The only tryptophan in the target, a peptidylprolyl isomerase from Thiothrix, lay in a loop at the binding site, alongside other aromatic residues and a loop rich in arginine. The binder was a nanobody of 117 residues. All structures were predicted, and each outcome came from comparing modelled interfaces, with nothing measured.

Target sequence: MTASPEKVAAGKVVQFTYRIADRHGEIMEQVDLPLSMVFMRHNRLYDVVEKALVGCRVGDEVSVDVPAVDGAWGEADADLILVQDIEHVPPPYRKIGAEAQFQSENGEIKTFRVTSVTEDSVTLDGNHPFAGQTMTFHVKVIAIRDASKDELLHGIESGAPTDFGNTTIH

Starting nanobody: QVQLVESGGGLVQSGDSLRLSCTASGRSLSYFDVGWYRQAPGKRRELVADIGRGGGTGYADSVKGRFTISRDNTKDTVYLQMNSLKPEDTAVYYCNAFVLFGGLNYWGKGTQVTVSS

Computed backbone of the complex, before any changes:
Amino acid sequence: MTASPEKVAAGKVVQFTYRIADRHGEIMEQVDLPLSMVFMRHNRLYDVVEKALVGCRVGDEVSVDVPAVDGAWGEADADLILVQDIEHVPPPYRKIGAEAQFQSENGEIKTFRVTSVTEDSVTLDGNHPFAGQTMTFHVKVIAIRDASKDELLHGIESGAPTDFGNTTIH
Amino acid sequence: QVQLVESGGGLVQSGDSLRLSCTASGRSLSYFDVGWYRQAPGKRRELVADIGRGGGTGYADSVKGRFTISRDNTKDTVYLQMNSLKPEDTAVYYCNAFVLFGGLNYWGKGTQVTVSS
């Protein structure tokens, strides 16, 4: 059973795993190797996810919907959806999942993914995969401890060992 | 989509100050943690300072006490005030807007800072 006095709050180091599902329940992103963060410090979670985690204990899991308006991914940009006549598309790019890079006048390079191929057309989409969607965040609390003074000031760098009483893995 | 533009770099003398700005367009910086990174020739890009959406800040040991990061969400701008500059601070400075979930990670093109002895 979880330890009763340790709860997710500001000033804690929280170790967690997560899955992110789209509107159809398909898992779009999953992290099974636990990540650590100083809660409400570095690598800040979305507000609704942070609020749902406050007061959670080890072993708790929260599920939270984050609509596009509240997510950093935002709405789909229709200007990033290109429908091309198939005769103008080179054969390697006439396949769903193919990626094409386009260079603007300013030298910017943008990756577009083929999302549809018909007899007459190829649709390319330059939006982030989450664009325009409400995504469901499933977050499981793995461990909680007080942050040290140094961790409060500097955060926890990705990949650095954290002291939860564990033997250092690397 | 988010586009980040850094400004304020330049050539200065050791001991001088500079203020870098990172301005966003497309999506408000209020949705992101923002970091300043730097890369000297032949070295890996390294985190210099970051600032969370709630205003919490962090600094690399090499710049603590000399650099201050701040944000003004009304201008969609994050600042790096660099005081007591040293030749070792010479690098291209990059702005990064990041959020853990979704792999949303945007970089500016960088601004050169050169500190002469």

Residues were numbered sequentially along each chain, without an antibody numbering scheme. Each candidate was made from, and compared with, the best design so far, called the reference.

## Candidate 1: L104E

Predicted binding after L104E was worse than that of the reference. In the nanobody's CDR3, L104 had rested against target residues A72, W73 and H128. The candidate could not be placed reliably, but a carboxylate was probably a poor match for this largely nonpolar patch.

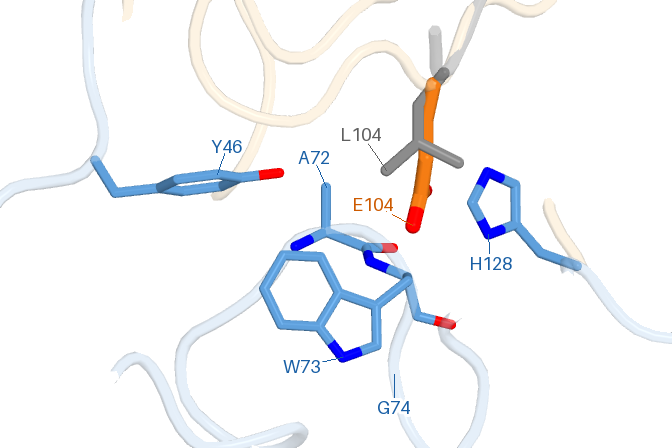
L104E overlaid on the earlier pose near target A72, W73 and H128, with the old side chain gray, the new one orange and target residues blue. These views use one predicted model apiece and draw its polar contacts as dashes; the text goes by what most predictions agree on, which may be fewer bonds.

## Candidate 2: L104A

With L104A, the nanobody was expected to bind less readily. Its position on the target was again uncertain. Alanine added no charge, so the likely cost was the loss of leucine's reach toward target A72, W73 and H128.

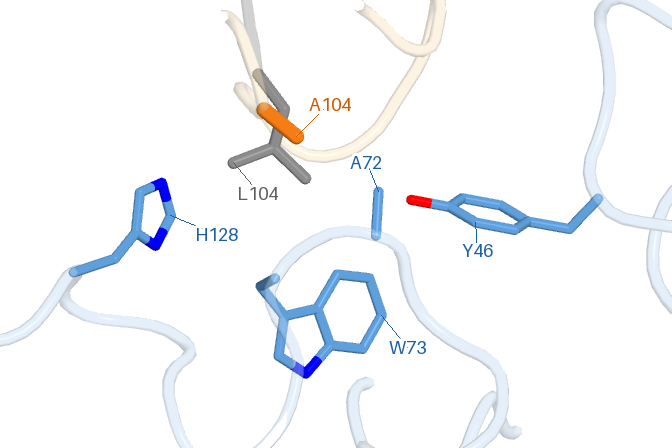
L104A beside target Y46, A72, W73 and H128.

## Candidate 3: R27I and R53Y

Incorporating R27I and R53Y reduced predicted affinity. R27 in CDR1 had hydrogen-bonded to the target backbone at A68, V69 and G71, while R53 in CDR2 had formed a salt bridge with target D47. Neither replacement could reproduce that chemistry, and no dependable model emerged to separate their effects.

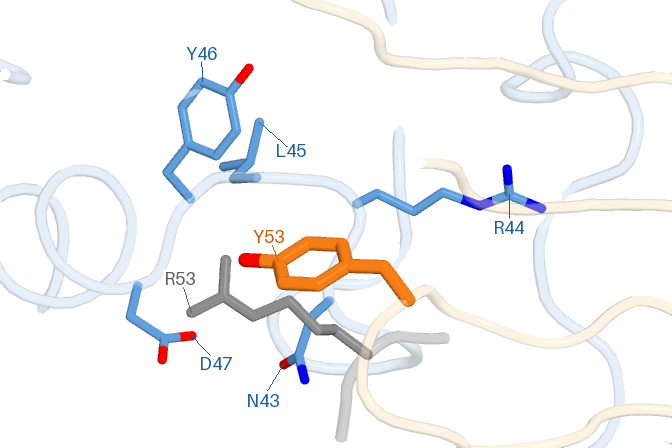
R53Y near target R44, L45, Y46 and D47.

## Candidate 4: G52A

For modelled binding, G52A was about neutral, and it was not retained. This CDR2 position grazed target R44 as glycine, and R41 and N43 as alanine. The nanobody's R53 gained packing against target N43, while its framework K64 left target H154. A methyl group seemed to fit without adding much.

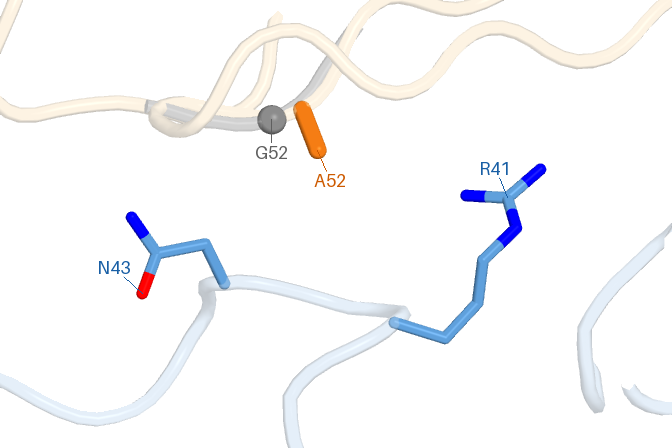
G52A beside target R41 and N43.

## Candidate 5: G54N and Y59P

Together, G54N and Y59P were predicted to be strongly favorable, and this candidate became the reference. Neither CDR2 position had made a steady contact before. Now N54 lay against target R41, and P59 brushed target H154.

The nanobody also settled differently. Its S30 and F32 gained backbone hydrogen bonds to target N43, and its D33 met target H42, while the links from T57 to target R41 and from K64 to target H154 disappeared. Replacing glycine and introducing proline can both restrict a backbone, which may have favored this arrangement, but neither substitution was tested alone.

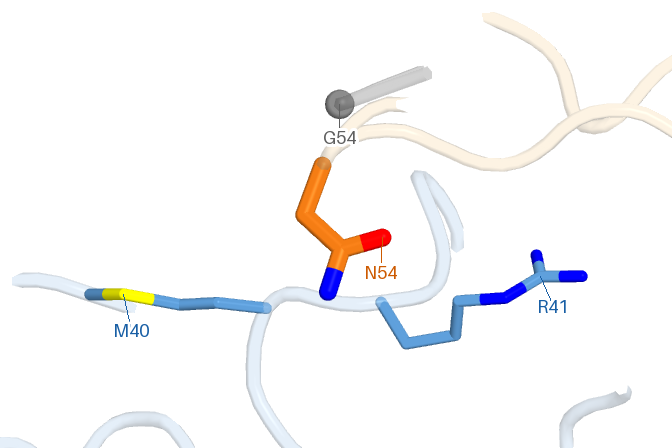
G54N near target M40 and R41, with the old binder overlaid on the new pose.

## Candidate 6: R27Y and N105H

The R27Y and N105H variant was dropped, with far worse predicted binding and no trustworthy placement. N105 in CDR3 had only skimmed the target's C-terminal tail. The likelier cause was the loss of the nanobody's R27, since tyrosine cannot match arginine's ability to donate hydrogen bonds to several backbone carbonyls.

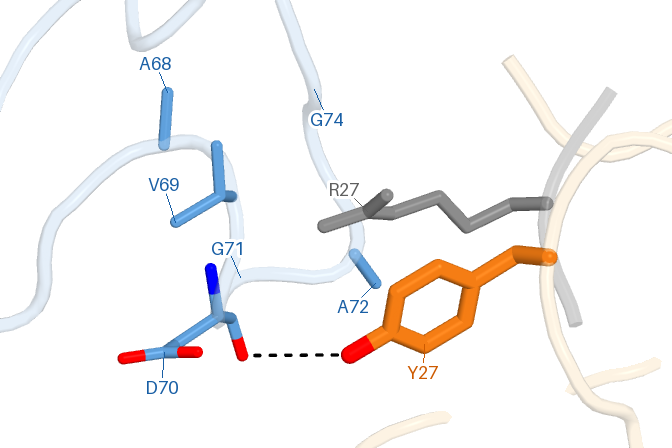
R27Y beside target A68, V69, G71 and A72.

## Candidate 7: S30T and G52L

Computed binding after S30T and G52L fell below that of the reference. In CDR1, T30 lost the backbone hydrogen bond that serine had made to target N43. In CDR2, L52 pressed against target H42, where glycine had only grazed R41. The nanobody moved, and its F32 and D33 lost their links to target N43 and H42, respectively. Leucine may have been too bulky where alanine had fitted, although threonine could also have contributed.

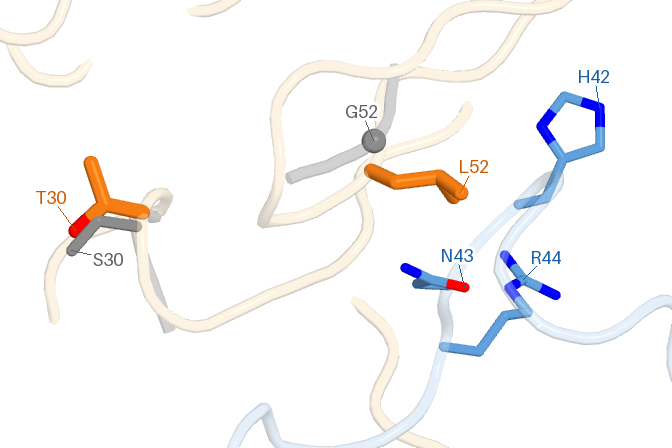
G52L and S30T near target H42, N43 and R44, with the old binder overlaid on the new pose.

## Candidate 8: N54D and L104Y

Carrying N54D and L104Y, the nanobody was predicted to bind far less readily. The substitutions altered the residue lying against target R41 and the one covering target A72, W73 and H128. Aspartate might have been expected to suit an arginine neighbor, so crowding by tyrosine was a plausible cause, but the model was too uncertain to show it.

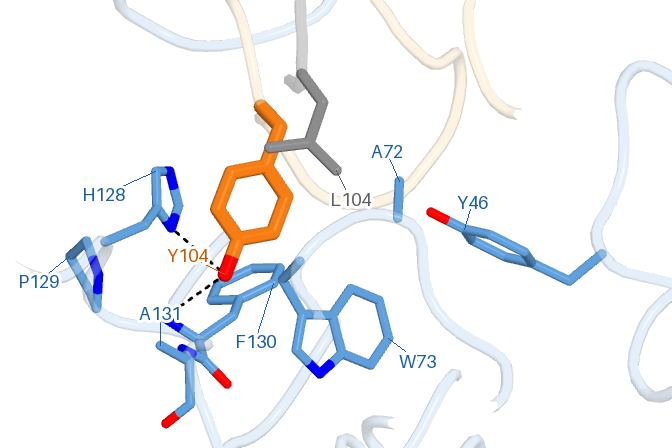
L104Y beside target A72, W73, H128 and F130.

## Candidate 9: Y31F and L104Q

Introducing Y31F and L104Q lowered the expected affinity. In CDR1, F31 still covered target D70, G71 and A72 but lacked the hydroxyl that had bonded to the backbone of V69. Q104 preserved leucine's packing partners. The nanobody's S30 and F32 also lost their hydrogen bonds to target N43, despite new contacts from R53 and N54. The missing hydroxyl was the most direct explanation, though it was not isolated.

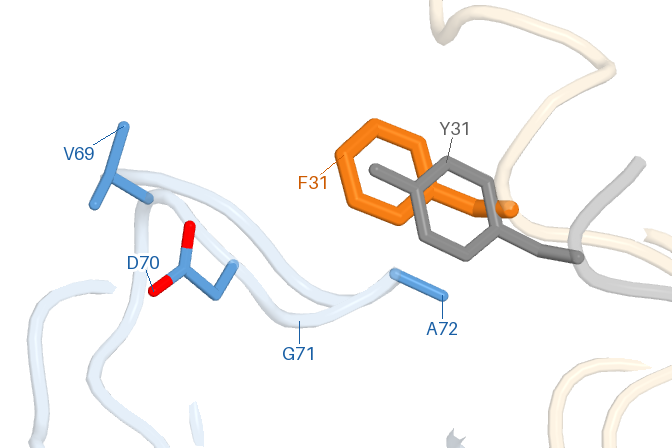
Y31F against target V69, D70, G71 and A72.

## Candidate 10: F98L

F98L was detrimental to predicted binding. The phenylalanine in CDR3 had lain against target R44, which leucine scarcely reached, and the nanobody's S30 and F32 again lost their bonds to target N43. A flat aromatic face probably suited the arginine better than a smaller, branched side chain.

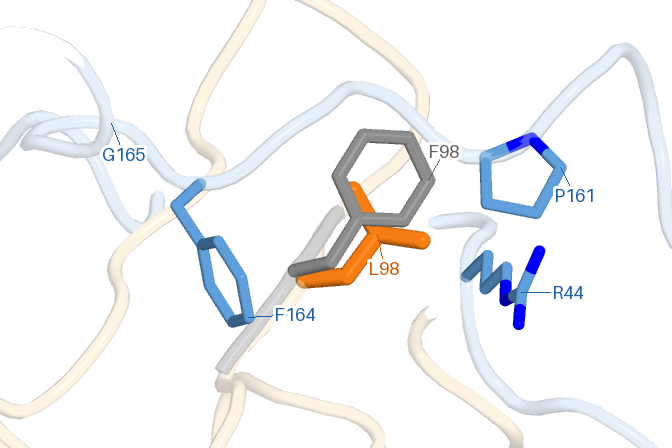
F98L near target R44, P161 and F164.

## Candidate 11: G58L and F98S

The pairing of G58L and F98S was computed to be unfavorable. L58 in CDR2 turned a glancing contact with target H154 into packing, but S98 lost touch with the target. As the nanobody repositioned, its R53 bonded to the target backbone at N43 and R44, while S30 and F32 released target N43. The result was consistent with a preference for the ring at position 98.

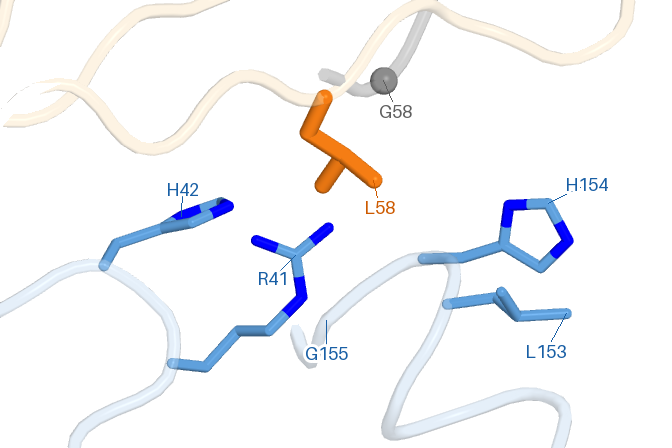
G58L near target R41, L153 and H154.

## Candidate 12: G56D and F101G

The G56D and F101G variant was kept as the new reference, with better predicted binding. F101 in CDR3 had filled a hydrophobic pocket lined by target F16, Y18, I20, L45, Y46 and F137, which glycine only skirted. D56 in CDR2 lightly touched target M40 and R41.

In the rearranged complex, the nanobody's L100 reached target L45 and made a backbone-to-backbone hydrogen bond with target R44, and its R53 bonded to the backbone of target L45. These gains replaced the hydrogen bonds from CDR1 to target N43. Glycine may have let CDR3 settle closer, and aspartate may have complemented the basic loop, but their shares were unresolved.

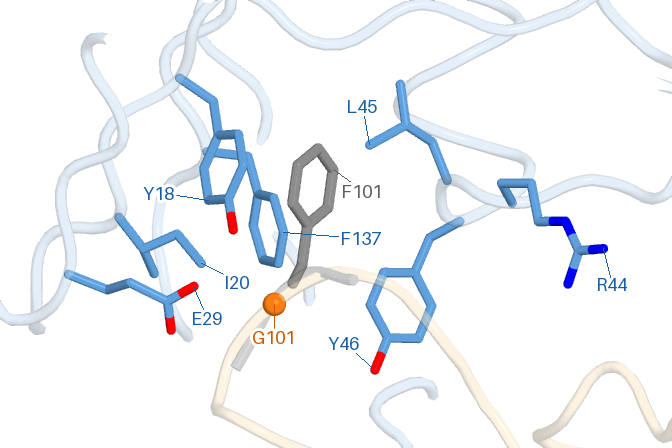
F101G among target Y18, I20, L45, Y46 and F137.

## Candidate 13: L100Y and G101F

Modelled binding after L100Y and G101F was far worse than that of the reference. The restored F101 refilled the pocket. However, Y100 gave up leucine's packing against target F16, Y18 and L45 and its backbone bond with R44, touching L35 and G159 instead. Two adjacent rings may have competed for space, and filling the pocket was evidently not enough.

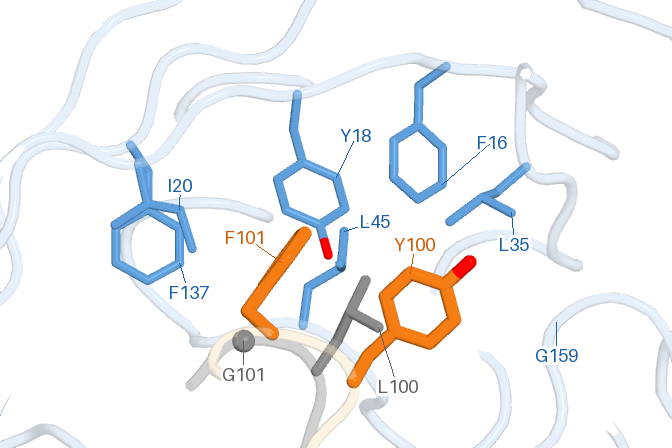
L100Y and G101F near target F16, Y18, L35, L45 and F137.

## Candidate 14: R27S and D56G

With R27S and D56G, the nanobody bound far less readily in the prediction. R27 had bonded to the target backbone at A68, G71 and A72, whereas the short serine merely grazed A72. Position 56 made only light contacts as either residue. The contacts therefore pointed to the arginine, although the loss of aspartate's charge could also have mattered.

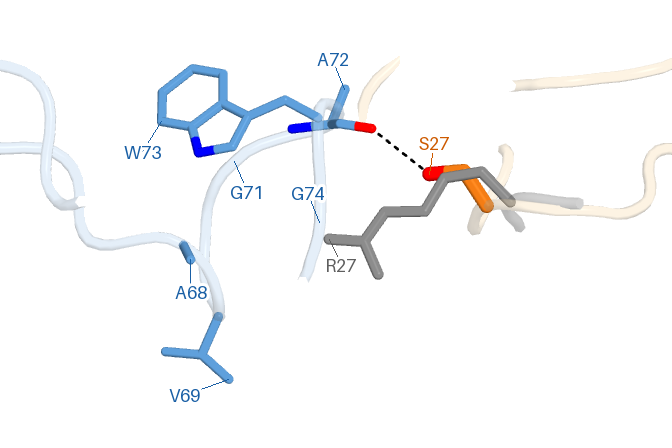
R27S beside target A68, G71, A72 and W73.

## Candidate 15: V99I

Incorporating V99I raised predicted affinity, and the candidate became the reference. Valine in CDR3 had packed against target Y46, and isoleucine reached L45 as well. The nanobody's R27 exchanged its bonds to target A68 and G71 for one to the backbone of W73, while its L104 lost contact with W73. The extra carbon probably improved the hydrophobic fit while preserving valine's branched shape.

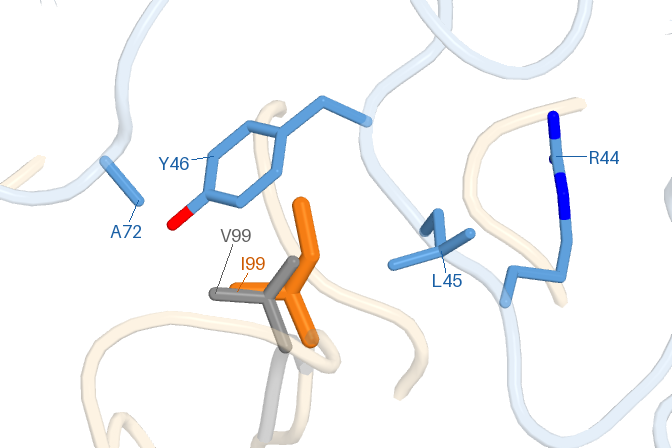
V99I beside target R44, L45, Y46 and A72.

## Candidate 16: P59R and L104G

For predicted binding, P59R with L104G was highly detrimental. P59 had by now acquired a backbone hydrogen bond to target H154, which arginine reduced to a passing touch. G104 lost leucine's contact with target A72, and the nanobody shifted. Each substitution removed a contact, and both may have loosened their loops.

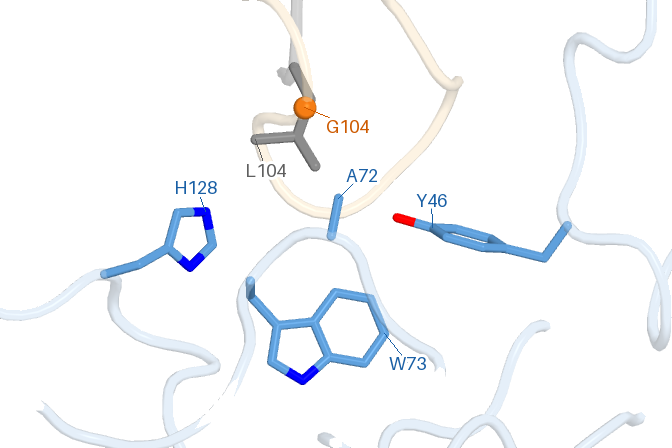
L104G near target Y46, A72, W73 and H128.

## Candidate 17: N54E and L104Q

N54E with L104Q had no clear effect on computed binding, so the reference stood. N54 had only brushed target M40, whereas E54 formed a salt bridge with target R44 but approached the like-charged D47. Q104 kept the packing against target A72 and added a hydrogen bond to Y46. The nanobody's D33 also paired with target R44, while its Y31 left target G71. Repulsion and the cost of shedding water may have offset the new polar bonds.

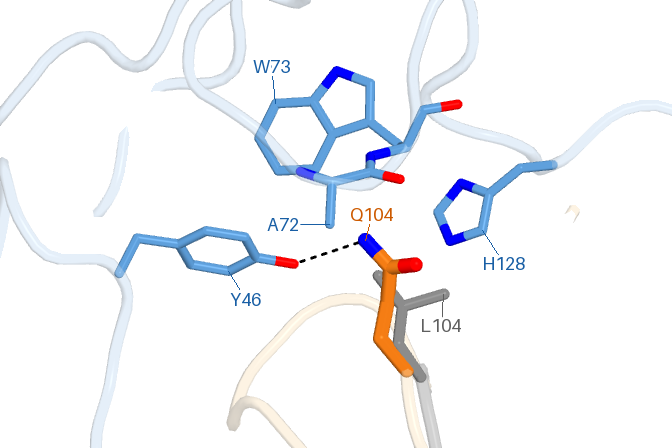
L104Q beside target Y46, A72, W73 and H128.

## Candidate 18: R27K and G103R

The R27K and G103R variant was discarded, with far weaker predicted binding. K27 kept the positive charge but lost the hydrogen bond to the backbone of target W73. R103 in CDR3 stayed at the fringe of target E29 without forming a salt bridge. The nanobody moved, and its R53 came away from target R44. Charge alone seemed insufficient at position 27, although the bulk added at 103 may have shared the blame.

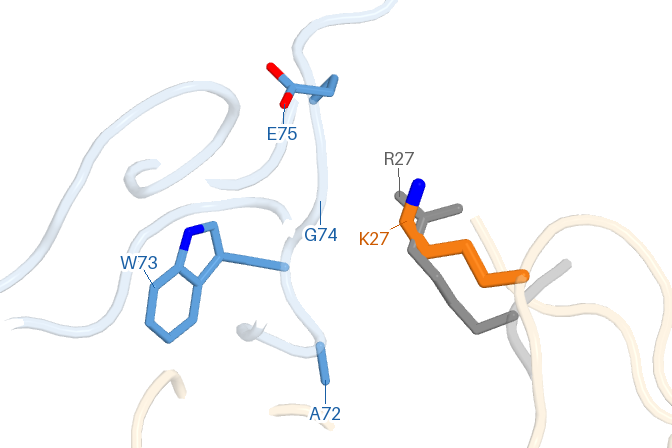
R27K near target A72, W73, G74 and E75.

## The resulting design

Candidate 15 was the best overall, carrying G54N, G56D, Y59P, V99I and F101G. Its interface was modelled with confidence, and its predicted binding was far better than that of the starting nanobody.

Final nanobody: QVQLVESGGGLVQSGDSLRLSCTASGRSLSYFDVGWYRQAPGKRRELVADIGRNGDTGPADSVKGRFTISRDNTKDTVYLQMNSLKPEDTAVYYCNAFILGGGLNYWGKGTQVTVSS

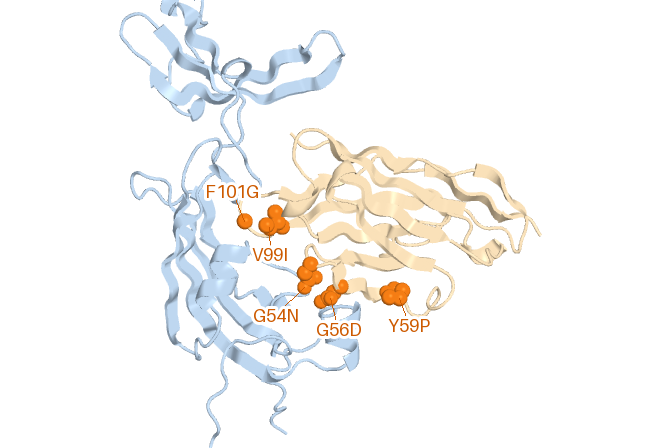
The final complex, with the target pale blue, the binder pale orange and side chains that differ from the start as orange spheres.

The predictions favored a CDR3 that combined aliphatic packing with backbone hydrogen bonds. Its I99 covered target L45 and Y46, and its L100 lay against target F16, Y18, L35 and L45 while bonding to the backbone of R44. The backbones of G101 and G102 bonded to target Y46, E29 and H128, with no ring needed in the pocket. Position 98 preferred phenylalanine, and position 104 suited a medium-sized, uncharged side chain against target A72: leucine or possibly glutamine.

Along the target's stretch from V69 to W73, the models favored CDR1 side chains able to donate hydrogen bonds to the backbone, namely R27 and Y31. Every candidate that replaced either fared worse, though each carried a second substitution. In CDR2, D50 and D56 met target R41, R53 paired with target D47, and P59 bonded to target H154 through its backbone.

The predictions argued against glutamate or alanine at nanobody position 104 and against a smaller side chain at 98. Less certainly, they disfavored bulk at 52, adjacent aromatic rings at 100 and 101, and any new contact gained at the expense of hydrogen bonds to the target's backbone.